# Side-chain replacements in a minibinder against a PEP-CTERM protein

The target is a PEP-CTERM sorting domain-containing protein from Pseudomonadota. The site considered here combines a largely hydrophobic helical face with a neighboring patch of loops and strands.

Target sequence: MNIKPLIRSLCVIGAITTISASANAAPIFFAGNGHYYEHIATTTTWTAARTAALGMTHLGQSGYLATITSAAENMFLATMLTSNDGWIGGTDQAAEGDWKWADGPEAGVTFWNGAAGGSSPTFASWNFGEPNDVNGEDYAHLQIGLWNDLPNISTSRGYFVEYNATVPEPGTLALFALGLAGLGLARRRKAA

Starting minibinder, 94 residues: MKEEAKELIEFLKENQIKNKTESDFDYFVEELLEVELSDEQLKELKEKFKEIIKDKIYKNKQKLAKTMEKIGKEVGISDKAVKVLTVIILQALN

Computed backbone of the complex, before any changes:
Amino acid sequence: MNIKPLIRSLCVIGAITTISASANAAPIFFAGNGHYYEHIATTTTWTAARTAALGMTHLGQSGYLATITSAAENMFLATMLTSNDGWIGGTDQAAEGDWKWADGPEAGVTFWNGAAGGSSPTFASWNFGEPNDVNGEDYAHLQIGLWNDLPNISTSRGYFVEYNATVPEPGTLALFALGLAGLGLARRRKAA
Amino acid sequence: MKEEAKELIEFLKENQIKNKTESDFDYFVEELLEVELSDEQLKELKEKFKEIIKDKIYKNKQKLAKTMEKIGKEVGISDKAVKVLTVIILQALN
Repeated sequence: MNIKPLIRSLCVIGAITTISASANAAPIFFAGNGHYYEHIATTTTWTAARTAALGMTHLGQSGYLATITSAAENMFLATMLTSNDGWIGGTDQAAEGDWKWADGPEAGVTFWNGAAGGSSPTFASWNFGEPNDVNGEDYAHLQIGLWNDLPNISTSRGYFVEYNATVPEPGTLALFALGLAGLGLARRRKAA
Repeated sequence: MKEEAKELIEFLKENQIKNKTESDFDYFVEELLEVELSDEQLKELKEKFKEIIKDKIYKNKQKLAKTMEKIGKEVGISDKAVKVLTVIILQALN
């Protein structure tokens, strides 16, 4: 019995309602932390991806390789962007087995201690048996919602870029309000 | 819509290890379930998830992803919903 024809309703807070290919070329809003995200399909090394991300901007905010501090953020990256595979901002470059975020608001924060049998003081989503590369500098990537570690010579994947929330100026808030009134969109959720 | 989302969230919590589900996660699942689910579709999803857990399919993320795509087509849910449910299972059980 399928008795409930549901009328979909999208909230602007979660996303922007567009006909484009799910905003493939533009960063997408995540209501959970007010940040914007995009996947860059250009395959490259982690260090080249990090440098590229730091050179990108969105709404006046510099990009950085995504940092993941919650299951909801991990879910968003894994399901809402144009790919579910890419470099993220985690590395144990400075000290083997001491995994830190490289850039962004969590720069220098440890998120994992050890190898596969390690522990997180916060959040981690390592695949079973990861991290498992104990020889040399390693870098984290997301694939289908789970993380693995790889050396910097890997060039088989794109990368995830995160941008912090903007702080609108008062005049910008007024123009934004007029724009929303003209569009008739709720900013909390996205129309599909 | 919200009723189906609440029921699915409750089922997932009942079959997941504690501390892997957060309020933002529940919110995200609710956004996903903007698509229609019948009572029969929901029942079928629950039965399929029990088999995934019993057979430990979640231990191989590629195998789980393929299995979830097949389930999604059989049950009639969107590709986005399939991806979200796949990640839910991996985060909770892997």

At the start, F25 and F28 from binder helix 2 joined V84, V87 and I88 from helix 5 around target M75. Binder K61 and A65, in helix 4, and L90, in helix 5, covered the target segment from Q143 to L146.

Each round modified the best design so far. All structures and outcomes were computed, by modelling each complex and assessing its interface, and none was measured.

## Round 1: K61Y

K61Y, in binder helix 4, was predicted to destabilize the complex severely. The lysine had hydrogen-bonded to target Q143 and lain against I144 and L146, whereas the variant could not be placed reliably. A rigid ring may fit poorly where a slender, flexible chain had followed the surface.

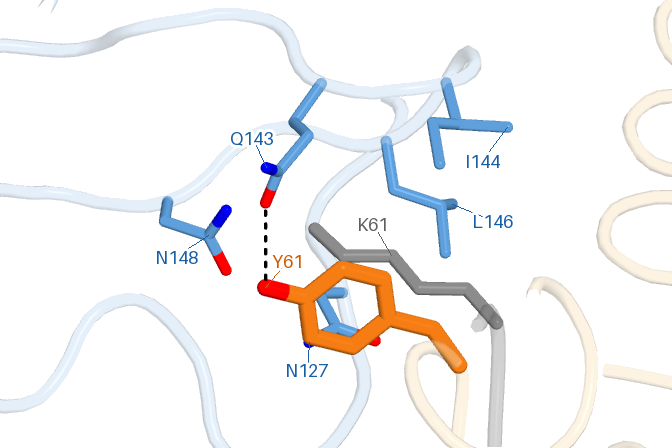
K61Y, with the old side chain in gray, the new one in orange and target N127, Q143, I144, L146 and N148 in blue. Each close-up shows one of several predicted models, with close polar atoms joined by dashes; only those that persist from model to model count as bonds in the text.

## Round 2: F25L

F25L, in helix 2, left predicted affinity about the same and was not kept. Leucine gave up the ring's contact with target M75, but the binder shifted, bringing its Y27 onto target A72 and M75 and its K59 onto target F128. These gains may have offset the loss.

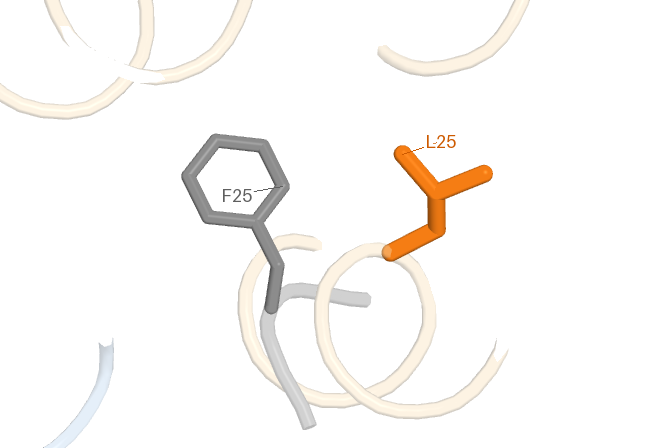
F25L, with the old binder superposed on the new pose and no target residue near enough to draw.

## Round 3: E22T

The helix 2 replacement E22T was predicted to be tolerated, without benefit. Neither side chain made a persistent contact with the target, which probably explains the indifference to losing a charge. The starting design stayed.

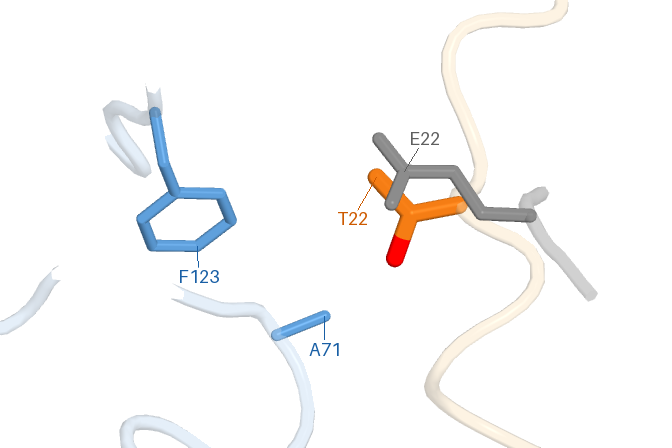
E22T, shown with target A71 and F123.

## Round 4: Y27L/D39W/K61H

Y27L/D39W/K61H, spanning helices 2, 3 and 4, was predicted to bind more weakly. Binder Y27 had only grazed target R188, D39 had no regular partner, and the variant's position was uncertain. Losing the hydrogen bond from binder K61 to target Q143 is a plausible cause, although the histidine was not tested alone.

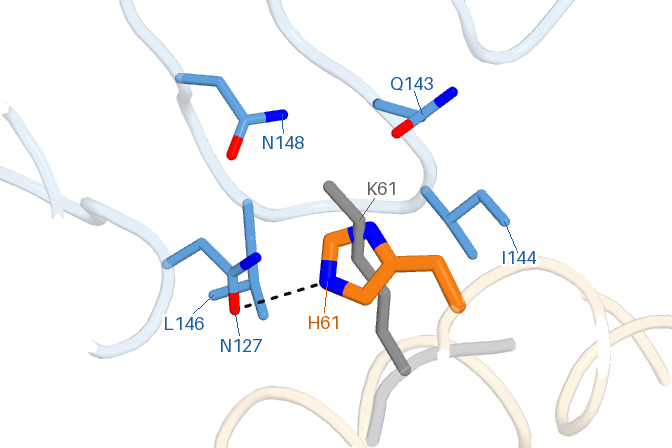
K61H beside target Q143, I144 and L146.

## Round 5: K83S

Predicted affinity fell sharply with K83S, in helix 5. The lysine had rested against target T79, and with serine no convincing arrangement of the complex emerged. Serine lacks both the reach and the charge of lysine, and either could have mattered.

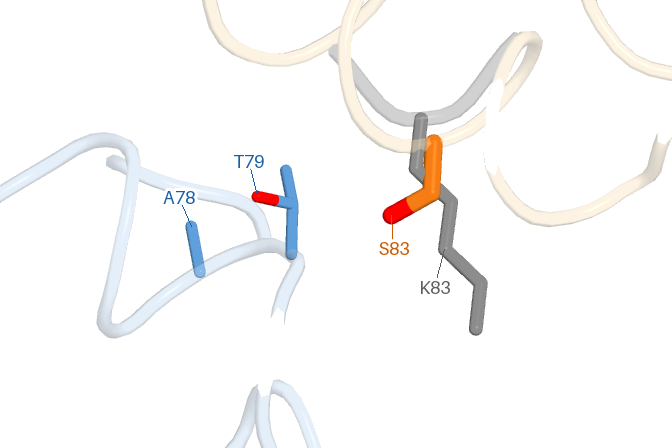
K83S superposed on the earlier pose, with target A78 and T79.

## Round 6: K83N

K83N, at the same position, was predicted to be very damaging. Asparagine is larger than serine, but it too left the binding mode unresolved. This suggests that a short, neutral polar group cannot stand in for lysine, though the original contact with target T79 hardly explains so large an effect.

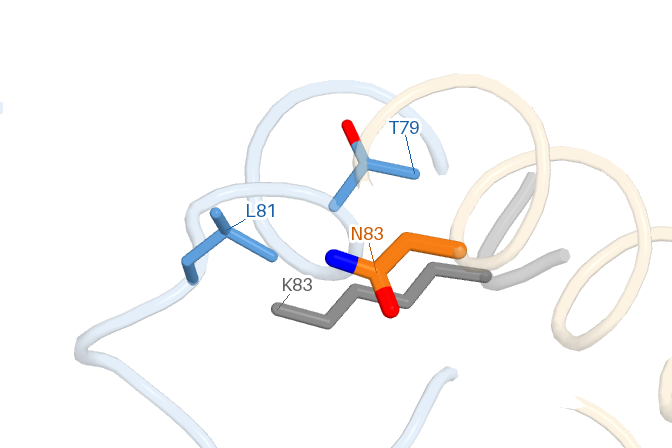
K83N near target T79 and L81.

## Round 7: E4D/E31D/E34P

E4D/E31D/E34P, in helices 1 and 2, was predicted to be roughly neutral and was set aside. Binder position 4 remained out of contact. In a shifted pose, D31 met target I7 and made a backbone hydrogen bond to target R8, which P34 brushed; the original glutamates had contributed almost no contact. Binder Y27, L32 and Q91 also reached target F30, M80 and N74, respectively, so additional contacts did not guarantee a better prediction.

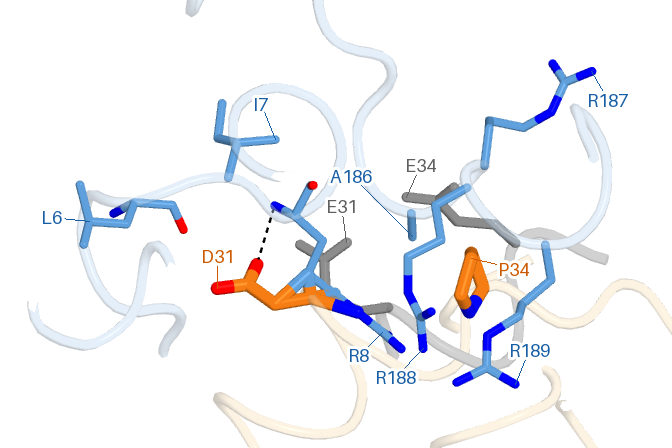
E31D/E34P with target L6 to R8 and A186 to R189.

## Round 8: D24A/A65V/K83P

D24A/A65V/K83P was predicted to weaken binding greatly, and gave no dependable pose. Binder D24 had skimmed target A72, while A65 and K83 had leaned on target I144 and T79. Proline could distort helix 5, and its result agrees with the other losses of K83, but the accompanying replacements may also have hurt.

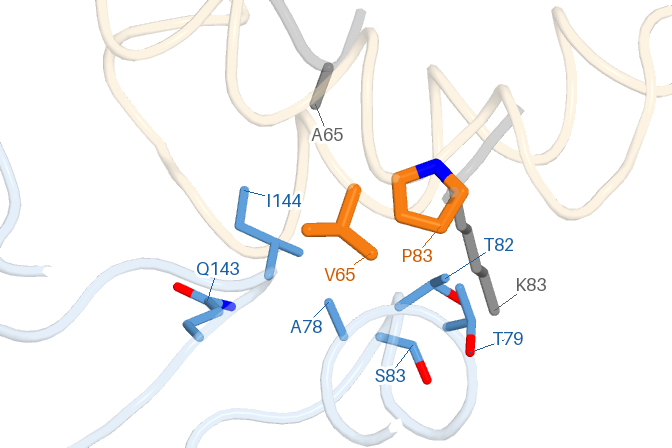
K83P and A65V with target A78, T79, Q143 and I144.

## Round 9: K59M/K61Q/K80R

Predicted affinity rose with K59M/K61Q/K80R, which became the best design so far. In a binder loop, M59 settled against target F128, which the lysine had scarcely reached. Binder Q61 lay against target N127, I144 and L146 and hydrogen-bonded to the backbone of Q143, G145 and L146, while R80 retained the contact with target M80. As the pose shifted, binder V87 gained target T79 and binder L90 left target I144.

A glutamine amide both donates and accepts hydrogen bonds, which should suit exposed backbone, and methionine is a good partner for an aromatic ring. The gain cannot be assigned to any one replacement, however.

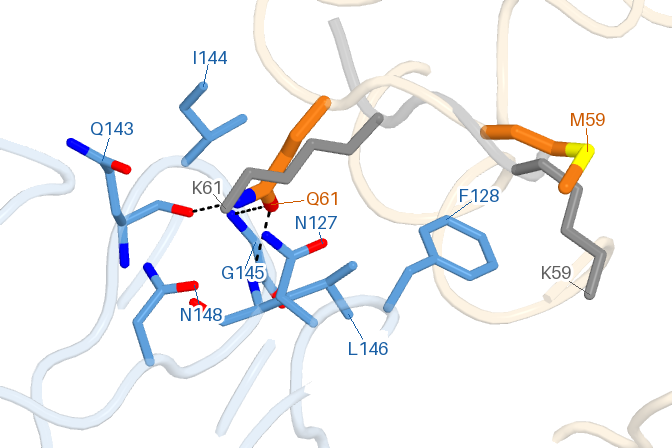
K61Q and K59M with target N127, F128 and Q143 to L146.

## Round 10: Q61F/R80V/T86W

Q61F/R80V/T86W was predicted to destabilize the new complex markedly, leaving no trustworthy placement. Phenylalanine cannot reproduce the glutamine's hydrogen bonds to the target backbone. In helix 5, valine shortened a side chain that had met target M80, and tryptophan added bulk where threonine had just reached target I144. Any of these could have contributed.

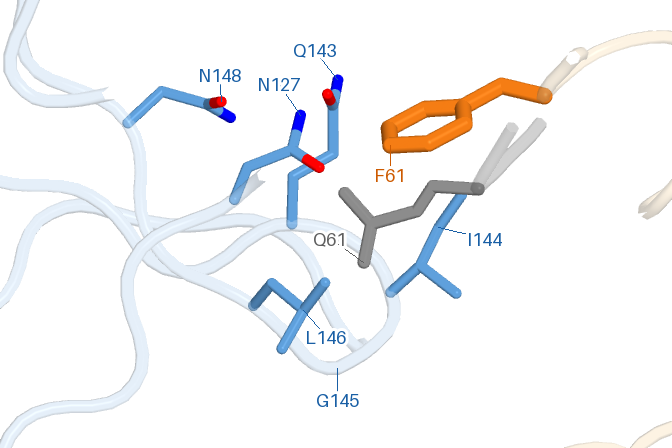
Q61F superposed on the earlier pose, with target N127 and Q143 to L146.

## Round 11: L90I

With L90I, in helix 5, the design was predicted to bind far more weakly. Isoleucine kept the contact with target L146 and added I144, but the pose moved. Binder Q61 lost its packing against target I144 and its hydrogen bonds to the G145 and L146 backbone. The side chain's exact shape at position 90 seems to affect how Q61 seats.

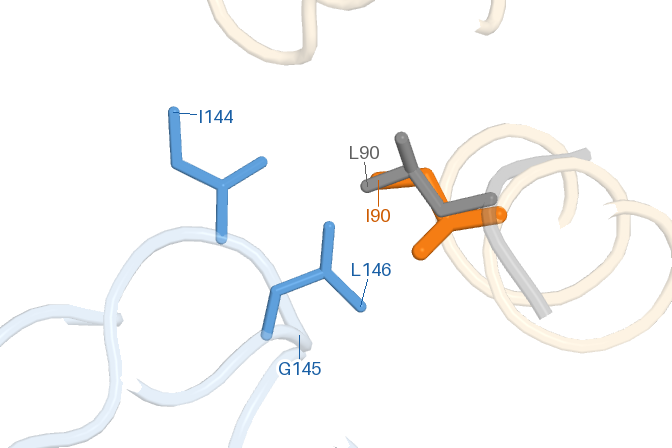
L90I beside target I144, G145 and L146.

## Round 12: E31M

E31M, in helix 2, was predicted to stabilize the complex and was carried forward. The glutamate had made only glancing contact with target P5 and V12, whereas methionine joined the cluster around target M75. A long nonpolar chain probably suits that surface better than glutamate or the aspartate of round 7.

The binder also moved: its Y27 met target A72 and M75, and its K83 hydrogen-bonded to the backbone of target L81. Binder A65 and R80 lost their packing against target I144 and M80, respectively.

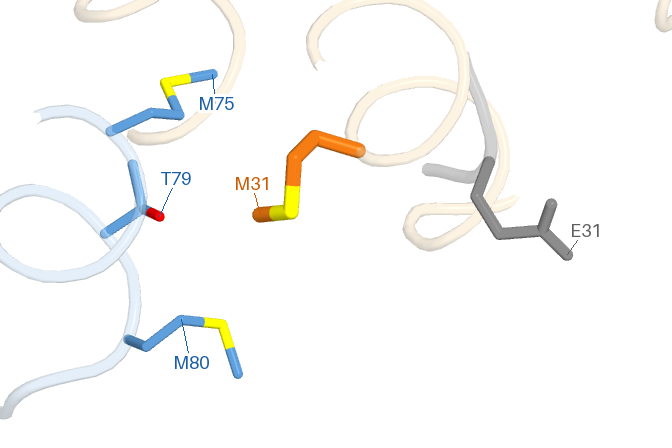
E31M with target M75, T79 and M80.

## Round 13: M59V/T86M/Q91S

M59V/T86M/Q91S brought a steep fall in predicted affinity. Binder V59 still touched target F128, and M86 made firmer contact with target I144. Serine, however, lost the hydrogen bonds that binder Q91 had made to target N74 and the A71 backbone. Binder Q61 also released target I144 and the G145 and L146 backbone. These losses probably outweighed the added packing, though no single replacement can be blamed.

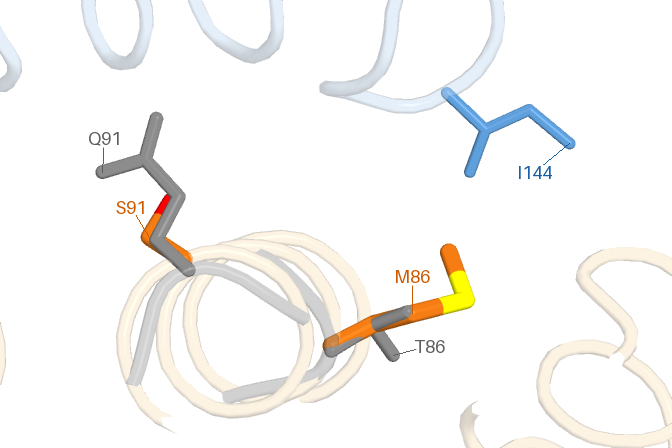
Q91S and T86M, shown with target I144.

## Round 14: L90M

L90M was predicted to be highly damaging. Methionine touched target I144 and L146, just as leucine did in the best design so far. Yet binder Q61 lost its hydrogen bonds to the target backbone at G145 and L146, and binder Q62 lost its bond to target Q143. As with isoleucine, preserving hydrophobicity was apparently not enough to preserve the neighboring polar contacts.

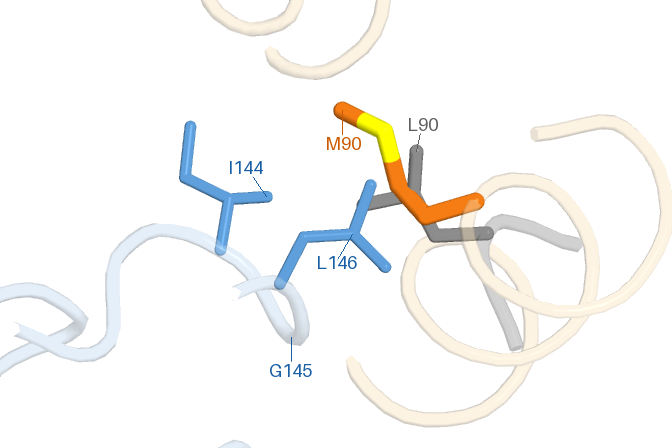
L90M next to target I144, G145 and L146.

## Round 15: Q61N/I88L/L90E

Much weaker binding was predicted for Q61N/I88L/L90E. Binder L88 stayed on target M75, and E90 hydrogen-bonded to the backbone of target G145, as did binder Q91. But asparagine, a methylene shorter than glutamine, hardly reached the target from position 61. Binder Q62 also lost target Q143 and I144, and Q91 lost target A71. Both the shorter reach and a charge beside hydrophobic target L146 may have been costly.

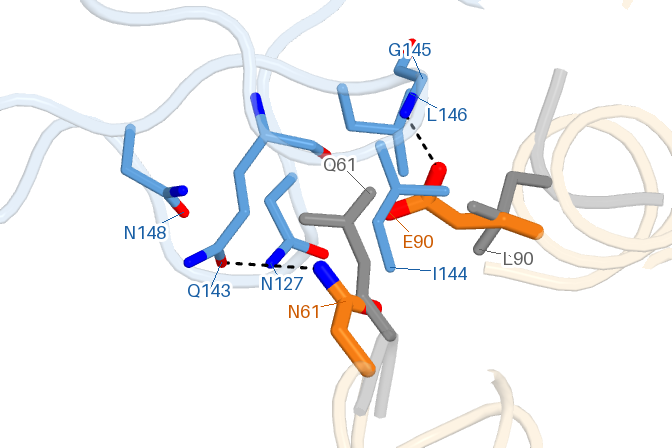
Q61N and L90E with target N127 and Q143 to L146.

## Round 16: Q91L

Predicted affinity rose substantially with Q91L, in helix 5, making this the best design so far. Leucine surrendered the hydrogen bonds to target A71 and N74, but stayed against N74 and added M75. Binder D24 now hydrogen-bonded to the backbone of target A71 and A72, and binder K20 met A71, while binder K83 came off target T79.

The likely explanation is that leucine extended the hydrophobic cluster while D24 took over the polar role. A carboxylate is well suited to the free backbone amides at the start of a helix.

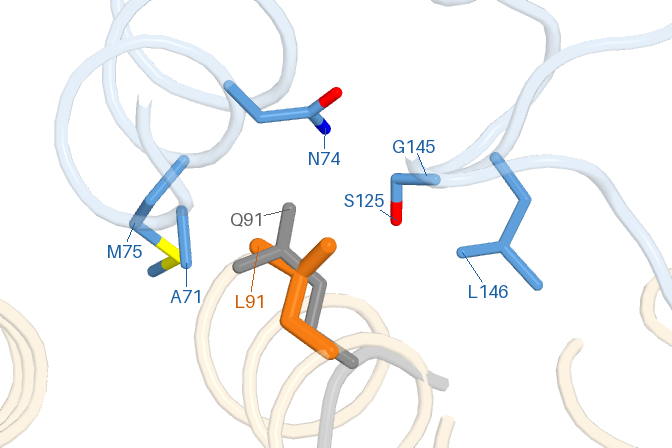
Q91L among target A71, N74, M75 and L146.

## Round 17: N19P

The loop replacement N19P was predicted to destabilize the complex strongly. Asparagine had only brushed target F123 and A124, and proline made no lasting contact. Nearby, however, binder K20 left target A71, and binder D24 lost its hydrogen bonds to target A71 and A72. Renewed packing between binder R80 and target M80 did not compensate. Proline may have constrained the loop in a way that displaced its neighbors.

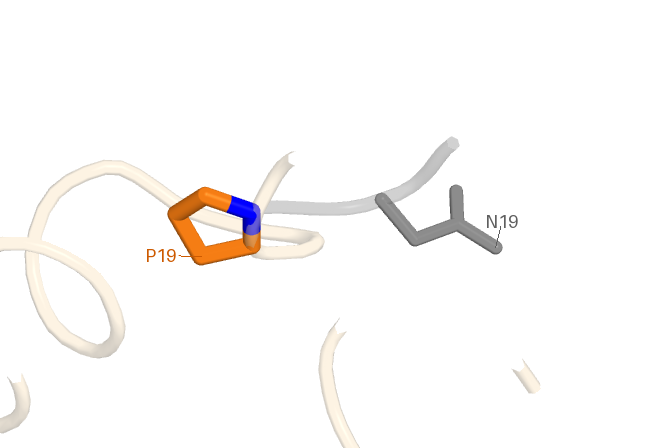
N19P, with the old binder overlaid on the new pose and no target residue within drawing range.

## Round 18: Y27F/E69S/L91Y

Y27F/E69S/L91Y lowered predicted affinity considerably. Without its hydroxyl, binder residue 27 kept target A72 and M75 but lost F30 and F76. Binder Y91 lay against target A71 and F123 instead of N74 and M75, and position 69, in helix 4, stayed clear of the interface. Binder K83 gained a hydrogen bond to the backbone of target A78, but K20 and D24 lost the contacts acquired in round 16. The larger ring at 91 may have crowded that region, although its effect was not isolated.

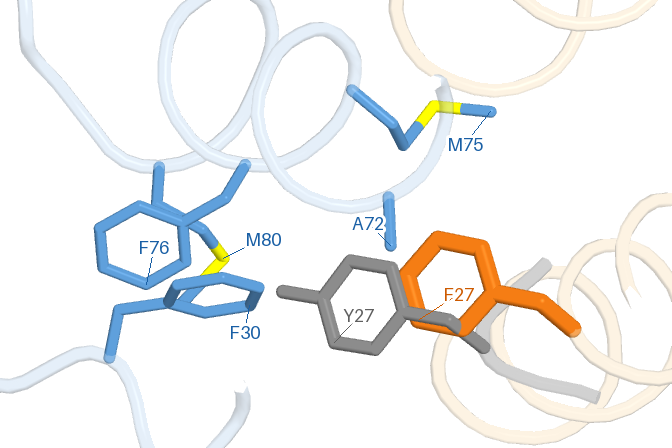
Y27F with target F30, A72, M75, F76 and M80.

## The final design

The best design overall came from round 16. It carried E31M/K59M/K61Q/K80R/Q91L and was predicted to bind far more tightly than the start, with a confidently modelled interface.

Final sequence: MKEEAKELIEFLKENQIKNKTESDFDYFVEMLLEVELSDEQLKELKEKFKEIIKDKIYMNQQKLAKTMEKIGKEVGISDRAVKVLTVIILLALN

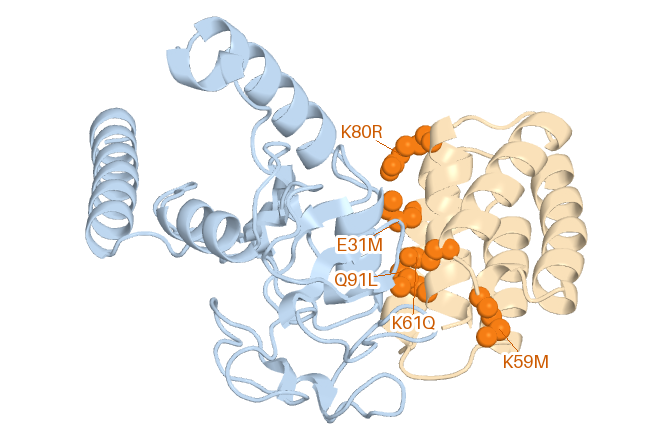
The final complex, with the target in pale blue, the binder in pale orange and side chains that differ from the start as orange spheres.

## What this target wants from a binder

The predictions favor a hydrophobic enclosure for target M75, supplied by binder Y27, F28, M31, V84, V87, I88 and L91. Methionine at 31 and leucine at 91 have the clearest support, since each was advantageous as a single replacement. Binder Y58 and M59 add a smaller nonpolar contact with target F128.

Around this core, they favor polar side chains that reach the target backbone: binder D24 at target A71 and A72, and binder Q61 at target Q143, G145 and L146, assisted by binder Q62. Leucine at binder position 90 appears to support that arrangement.

They argue against aromatic residues at binder position 61, short side chains in place of K83, proline at 19, and even conservative replacements of L90. Above all, they favor added packing that leaves the backbone hydrogen bonds made by binder D24 and Q61 intact.